A nanobody against a DinB family protein

The starting design was a nanobody of 116 residues, which sat with all three CDRs and part of its framework against a DinB family protein from Phycisphaerae. The structures and outcomes described here were computed and remain unverified by experiment.

Target: MSTLDQLLAHDAWTTQRLLEACGDLDNERLDRVFDMGPGTVRSTFIHIIGTMEHWADRIAERIRTQPAPDPSATIDDLKRRLEAAAAALRTVAEDVRSSGRGREMMEVTYEGTCYRFTRGIALVHVATHGMHHRAQIINMLRRLGVDHGIEGDAIEWELAGEPMVGAE

Starting nanobody: QVQLVESGGGLVQPRGSLRLSCAASGFSISEYIVSWYRQAPGKEREMVSTIDGYNDVTNYSDSVKGRFTISRDNAKNTVYLHMNSLKPEDTAVYYCNADSGFINPWGQGTQVTVSS

Structure prediction before any mutation:
Amino acid sequence: MSTLDQLLAHDAWTTQRLLEACGDLDNERLDRVFDMGPGTVRSTFIHIIGTMEHWADRIAERIRTQPAPDPSATIDDLKRRLEAAAAALRTVAEDVRSSGRGREMMEVTYEGTCYRFTRGIALVHVATHGMHHRAQIINMLRRLGVDHGIEGDAIEWELAGEPMVGAE
Amino acid sequence: QVQLVESGGGLVQPRGSLRLSCAASGFSISEYIVSWYRQAPGKEREMVSTIDGYNDVTNYSDSVKGRFTISRDNAKNTVYLHMNSLKPEDTAVYYCNADSGFINPWGQGTQVTVSS
Repeated sequence: MSTLDQLLAHDAWTTQRLLEACGDLDNERLDRVFDMGPGTVRSTFIHIIGTMEHWADRIAERIRTQPAPDPSATIDDLKRRLEAAAAALRTVAEDVRSSGRGREMMEVTYEGTCYRFTRGIALVHVATHGMHHRAQIINMLRRLGVDHGIEGDAIEWELAGEPMVGAE
Repeated sequence: QVQLVESGGGLVQPRGSLRLSCAASGFSISEYIVSWYRQAPGKEREMVSTIDGYNDVTNYSDSVKGRFTISRDNAKNTVYLHMNSLKPEDTAVYYCNADSGFINPWGQGTQVTVSS
């Protein structure tokens, strides 16, 4: 298992653990507004998962036609989407590695400016993006008084036996 | 270069309306969470409203809910804050911010003053 595979596995697994910790939250707490990120626990999970799906398609050069998650998606809905998104990213990462395209440039154009970066760094970006927003969720859960014990460290994943989301 | 520029601030009467603009360059607003914050003199900065560029989910602070509306125009790469039913308490410098999970640029701010 490559370091990038470990990073992506930790990313998906830690998001899954946080979703599980939110399984008993009522809608008022899931939708309570805070001054960070997308604003709520629910909308932050939606953002993380939607971004995983978007980058999987972008790195694979697929046309994206899948709609955004429902703004009222349940925790169970989000768990199911996470499993699919994690599996898609794992497939894309394997294809990039096996074809030797980790250093290959890809292009994104915004308002007439072309941005170029490697396929490899785009996969790393998915994981660091997830880490960033999970820190926001952890802060929100602390403010809500939810006791979950999750810090989101990569070491937690290895000590848990190297779990793989969506590998069932 | 990643940059945000706010505009549309000014002096307005109570119960009046105003539209702020946050123009982005160097990145696409469809890739980011874009938020409006405000800071009145002697107070902490507070979030006003947010829009997620990936999925159009919006959120509002309780102090502005029902009076303010956030929206975006991808073709102009611009986020708007429509402010209605303005109160003296809304007087502040308004900032926009983009949250990319990595780079969090801020604008320079635009002054909104609500006076009798």

Numbering is sequential along each chain, not by an antibody scheme. In CDR1, Gly26 hydrogen-bonded through its backbone to target Tyr115, Ser28 and Glu31 met target Tyr110, and Glu31 formed a salt bridge with target Arg58. Binder Ile33 and Thr50 lay against the target loop around Pro38. In CDR2, Asp52 hydrogen-bonded to target His47 and Tyr54 rested on target His54, while Asp99 of CDR3 bonded to target His132 and Gln136. This design was the initial reference, meaning the best so far, from which each mutant was made.

1. With aspartate in place of Ser100, the binder's predicted hold on the target loosened. This CDR3 serine had only grazed target His125 and His129, and the mutant could not be placed reliably. A second negative charge directly beside binder Asp99 may have been unfavorable.

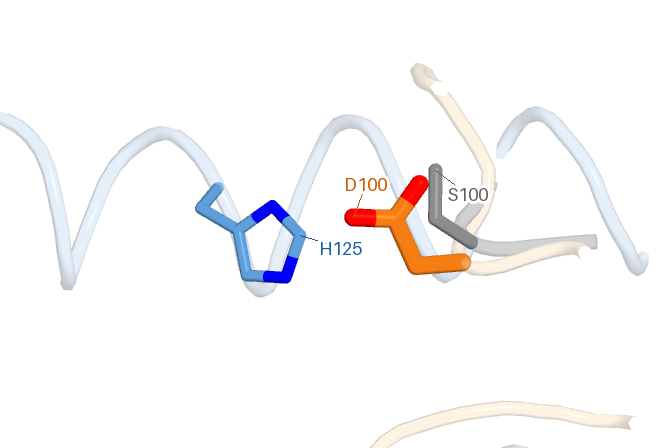
Aspartate in place of Ser100 near target His125, with the old side chain gray, the new one orange and target residues blue. In every panel, a dashed line is a polar contact in that particular model; some don't hold up in repeat predictions, and the text doesn't count them.

2. Glutamine in place of Ser28, together with aspartate in place of Gly101, probably impaired binding severely, by the model's account. Ser28 had touched target Tyr110, and Gly101 had skimmed target His129 and His132. The mutant's position was uncertain. Either larger side chain might have crowded the interface.

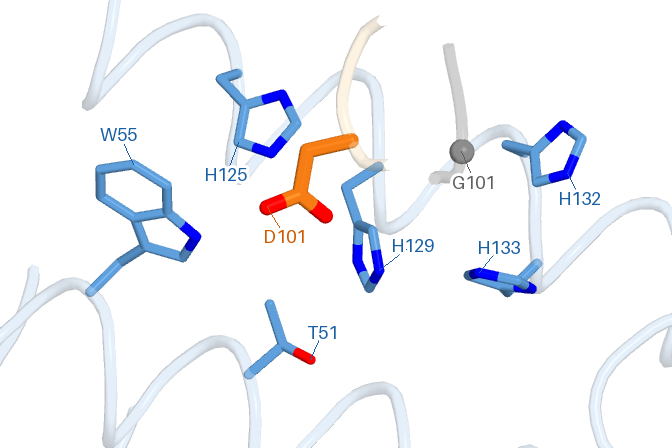
Aspartate in place of Gly101, laid onto the reference pose, near target His129, His132 and His133.

3. With isoleucine in place of Tyr54, the binder appeared in the model to bind about as tightly. Isoleucine kept the contact with target His54 and added one with Gly50, while its backbone bonded to target Arg64. The aromatic ring seemed dispensable here, but the reference was unchanged.

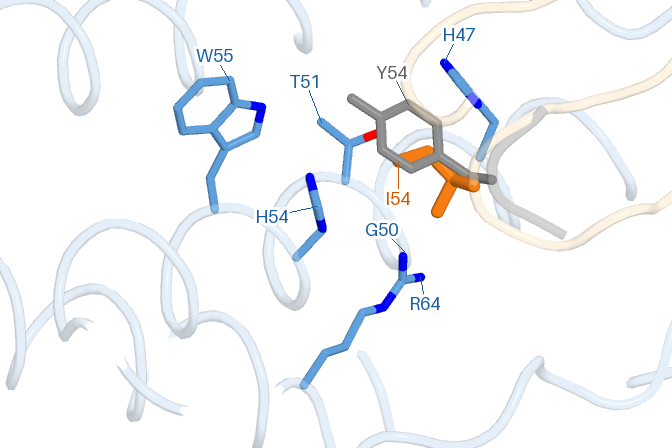
Isoleucine in place of Tyr54, with target Gly50, His54 and Arg64.

4. Computed affinity with serine in place of Asp52, valine in place of Asn55 and asparagine in place of Ser100 stood far below that of the reference. No dependable binding geometry emerged. Asn55 and Ser100 had been marginal contacts, so losing the carboxylate that bonded to target His47 was a plausible cause, though not an isolated one.

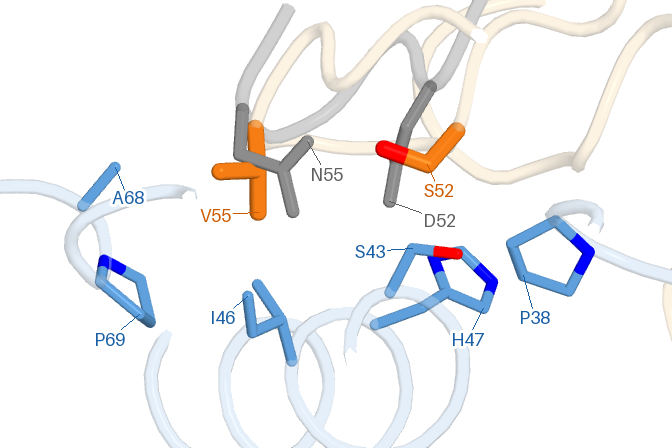
Valine in place of Asn55 and serine in place of Asp52, near target Ile46 and His47.

5. Predicted affinity for the mutant with tyrosine in place of Ser28 and leucine in place of Ile33 went down. Ser28 had met target Tyr110, and Ile33 had fitted against target Gly37, Pro38 and His47. Leucine branches differently and may have fitted less well, but without a trustworthy arrangement neither substitution could be blamed.

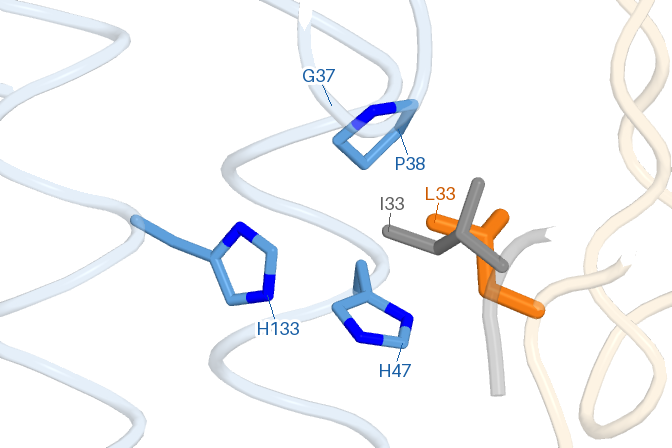
Leucine in place of Ile33, with target Gly37, Pro38 and His47.

6. Given tyrosine in place of both Ser28 and Glu31, and histidine in place of Asn104, the modelled hold slackened. Tyrosine could not reproduce the salt bridge from Glu31 to target Arg58, and the added rings may have crowded target Tyr110. Asn104 had merely brushed target His132. The mutant's own contacts were unresolved.

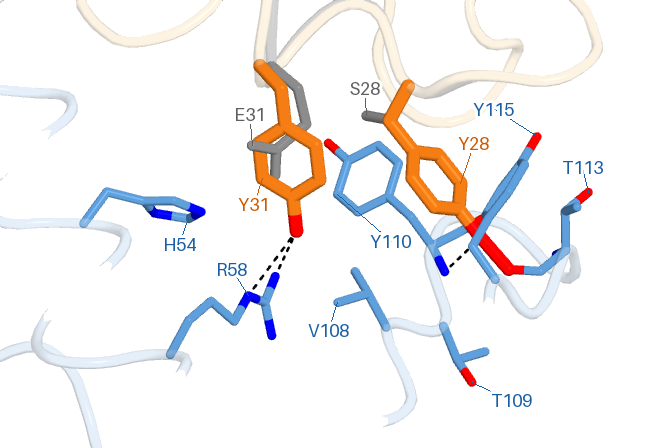
Tyrosine in place of Ser28 and Glu31, near target Arg58, Tyr110 and Tyr115.

7. Valine in place of Tyr54 probably improved binding, according to the prediction. Where tyrosine had leaned on target His54, valine settled against target His47 and Gly50, with a backbone hydrogen bond to Arg64. A compact side chain may have let CDR2 approach the helix more closely. This mutant became the reference.

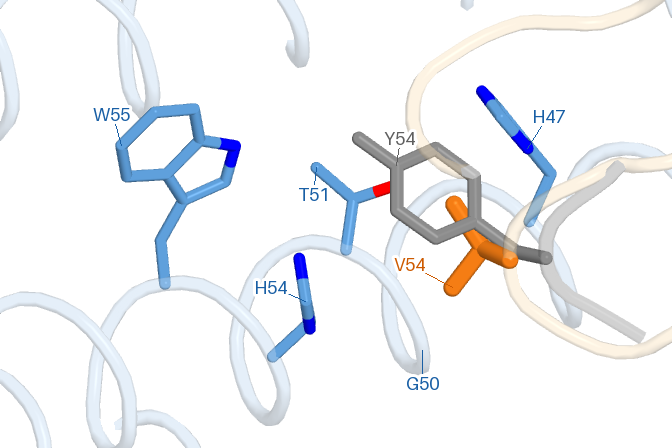
Valine in place of Tyr54, with target His47, Gly50 and His54.

8. With threonine in place of Asn55, methionine in place of Asp99 and aspartate in place of Ser100, the binder was predicted to bind far more tightly. Asp100 now hydrogen-bonded to target His47, His129 and His133, whose imidazoles are good partners for a carboxylate. Met99 gave up the bonds to target His132 and Gln136 and only grazed Gly37. Thr55 kept the contact with target Ile46 and added Pro69. Elsewhere, binder Val57 reached target Ile46 and Phe102 reached target Tyr115, while some contact with the Pro38 loop was lost. Aspartate at 100 had been unfavorable alone, so removing the neighboring charge may have freed it to engage the histidines, although Thr55 could also have contributed. All three substitutions were carried forward.

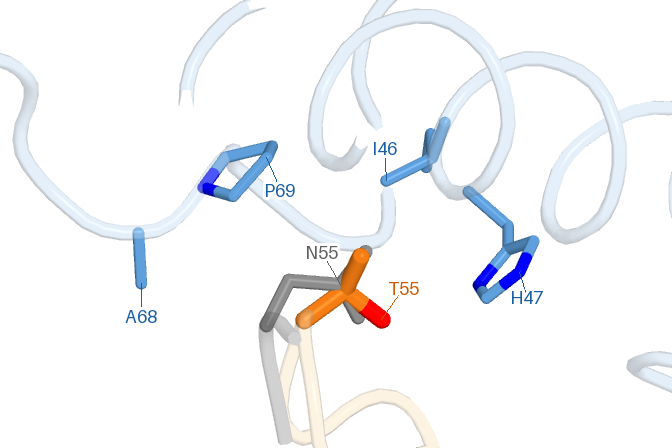
Threonine in place of Asn55, with target Ile46 and Pro69.

9. Modelled affinity with isoleucine in place of Val54 and glycine in place of Asp56 stood above that of the reference. Ile54 lay against target Gly50 and His54, without valine's backbone bond to Arg64, and binder Phe102 gained contact with target Val108. Neither residue at 56 touched the target consistently, though glycine may have eased the CDR2 turn. Credit could not be divided, and both substitutions entered the reference.

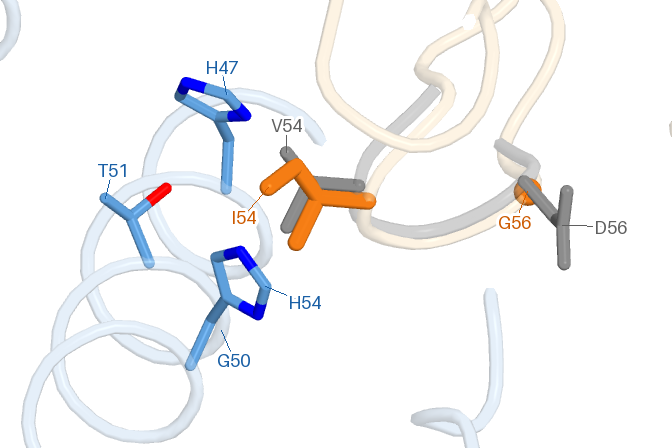
Isoleucine in place of Val54, with target Gly50 and His54, in the mutant also carrying glycine in place of Asp56.

10. Predicted affinity for the mutant with tyrosine in place of Ile54, glycine in place of Val57 and serine in place of Asp100 fell steeply. Tyr54 added contacts, including a hydrogen bond to target Arg64. However, Ser100 lost the histidine bonds, Gly57 lost target Ile46 and Pro71, and binder Phe102 left target Trp55 and Val108. These losses presumably outweighed the gains.

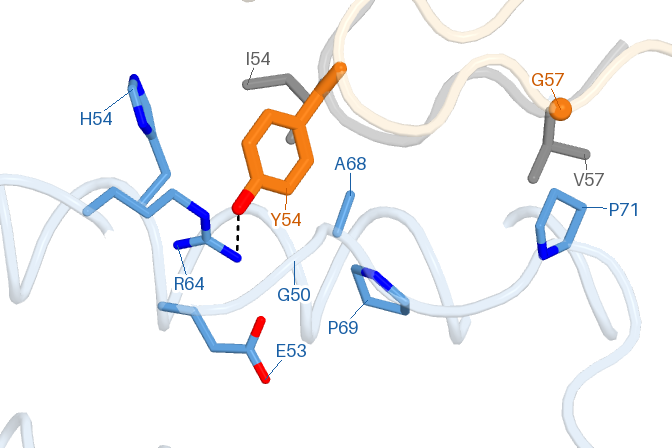
Tyrosine in place of Ile54 and glycine in place of Val57, near target His54, Arg64 and Pro71.

11. With tyrosine in place of Thr50, the computed hold became much looser. Threonine had only skimmed target Gly37 and Pro38, whereas tyrosine pressed against Pro38. The contacts did not explain the decline; perhaps the ring was too bulky beside this loop.

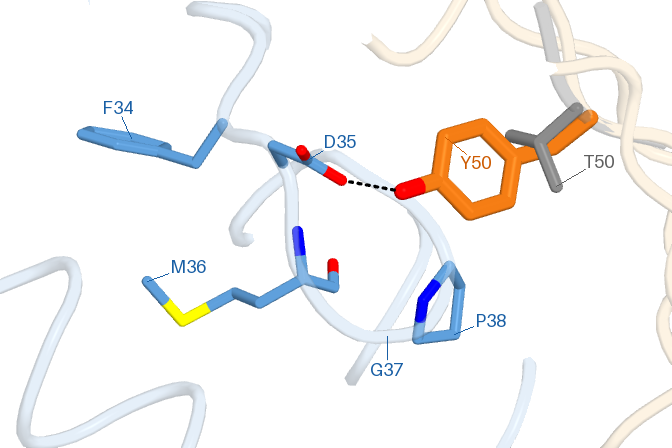
Tyrosine in place of Thr50, with target Gly37 and Pro38.

12. Asparagine in place of Ile33, with phenylalanine in place of Thr55, probably weakened predicted binding a great deal. The model found no convincing placement. A polar amide may have been ill suited to the spot Ile33 filled against target Pro38 and His47, or phenylalanine too large for threonine's niche by target Ile46 and Pro69.

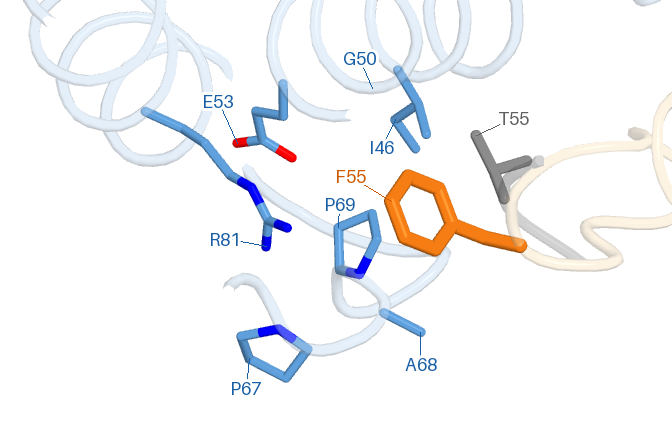
Phenylalanine in place of Thr55, near target Ile46, Ala68 and Pro69.

13. With isoleucine in place of Gly26, glutamine in place of Ile54 and tyrosine in place of Phe102, the modelled binder appeared to bind less tightly. Ile26 kept the backbone bond to target Tyr115 and added contact with Thr113. Tyr102 retained the contacts with target Trp55, Val108, Tyr115 and Phe117 and bonded to Arg58. Gln54, however, scarcely reached the target, and binder Thr55 and Val57 lost target Pro69 and Ile46, respectively, suggesting that the cost arose in CDR2.

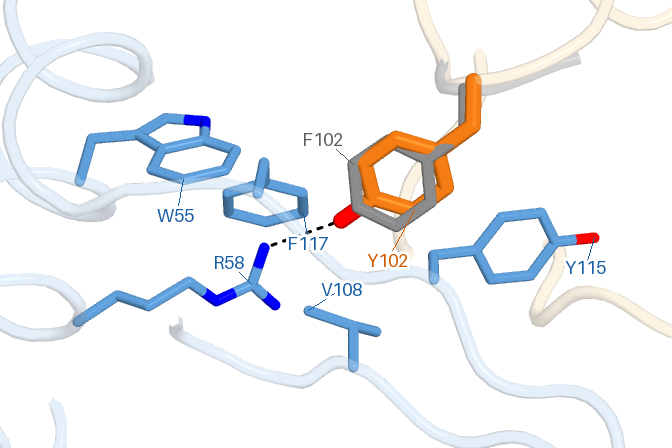
Tyrosine in place of Phe102, with target Trp55, Arg58, Val108, Tyr115 and Phe117.

14. Predicted affinity with phenylalanine in place of Gly26, tyrosine in place of Phe102 and leucine in place of Ile103 stood about level with that of the reference. The backbone bond from position 26 moved from target Tyr115 to Glu111. Tyr102 kept only target Tyr115, which position 103 brushed both before and after. Binder Tyr37 gained contact with target Asp35, perhaps offsetting the losses. The reference was retained.

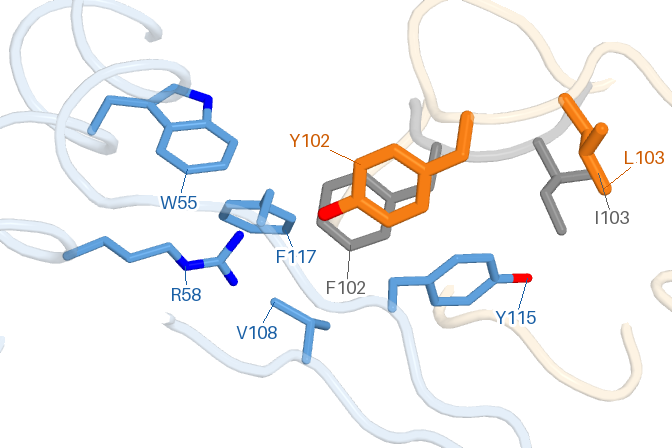
Tyrosine in place of Phe102 and leucine in place of Ile103, near target Trp55, Tyr115 and Phe117.

15. Predicted affinity for the mutant with methionine in place of Asp52 dropped sharply, and its placement became uncertain. Methionine could not reproduce aspartate's hydrogen bond to target His47. Together with the earlier mutant containing serine here, this suggested that the site needed a short, acidic side chain.

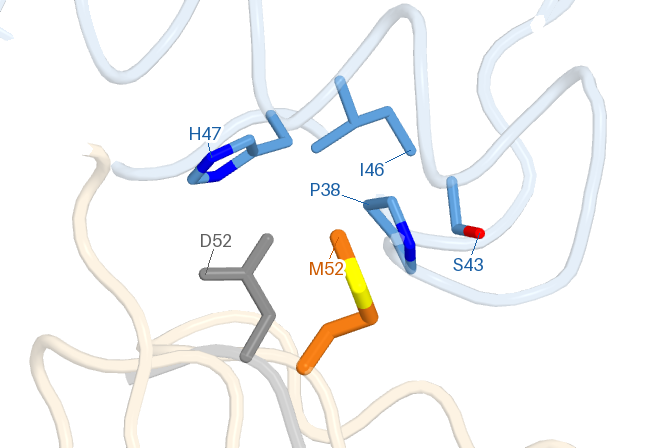
Methionine in place of Asp52, near target Ser43 and His47.

The best design overall was mutant 9, carrying Ile54, Thr55, Gly56, Met99 and Asp100. Its interface was modelled with confidence, and it was predicted to bind far better than the starting design.

Final nanobody: QVQLVESGGGLVQPRGSLRLSCAASGFSISEYIVSWYRQAPGKEREMVSTIDGITGVTNYSDSVKGRFTISRDNAKNTVYLHMNSLKPEDTAVYYCNAMDGFINPWGQGTQVTVSS

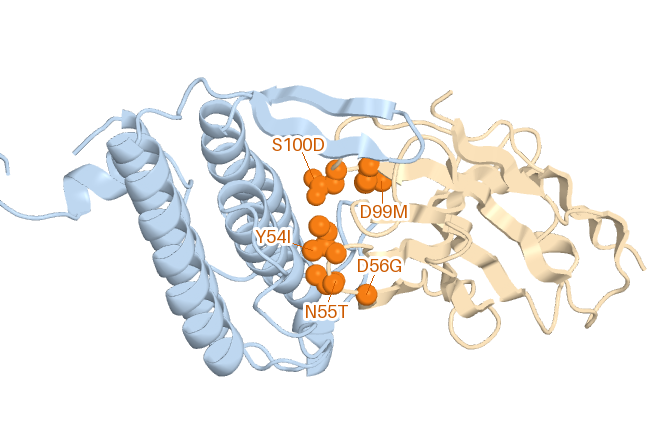
The final complex, with the target pale blue, the binder pale orange and side chains that differ from the start as orange spheres.

For this target, the predictions favored carboxylates facing the histidines: binder Asp52 against target His47, and Asp100 against target His47, His129 and His133, the latter in the company of Met99 and Thr55. Around these they favored compact side chains that offered nonpolar surface: valine or isoleucine at 54 by target Gly50, Thr55 and Val57 by target Ile46, and Ile33 on target Pro38. An aromatic ring at 102 suited target Trp55, Val108, Tyr115 and Phe117, with no clear advantage for tyrosine over phenylalanine. The best design also kept Glu31 paired with target Arg58, and Asn59, never varied, bonded to target Ser43 and the Pro38 backbone.

The predictions argued against methionine at 52, tyrosine at 50 and adjacent aspartates at 99 and 100. Less certainly, because these came only in combinations, they disfavored large side chains at 28 and 55, polar ones at 33 and 54, and aspartate at 101.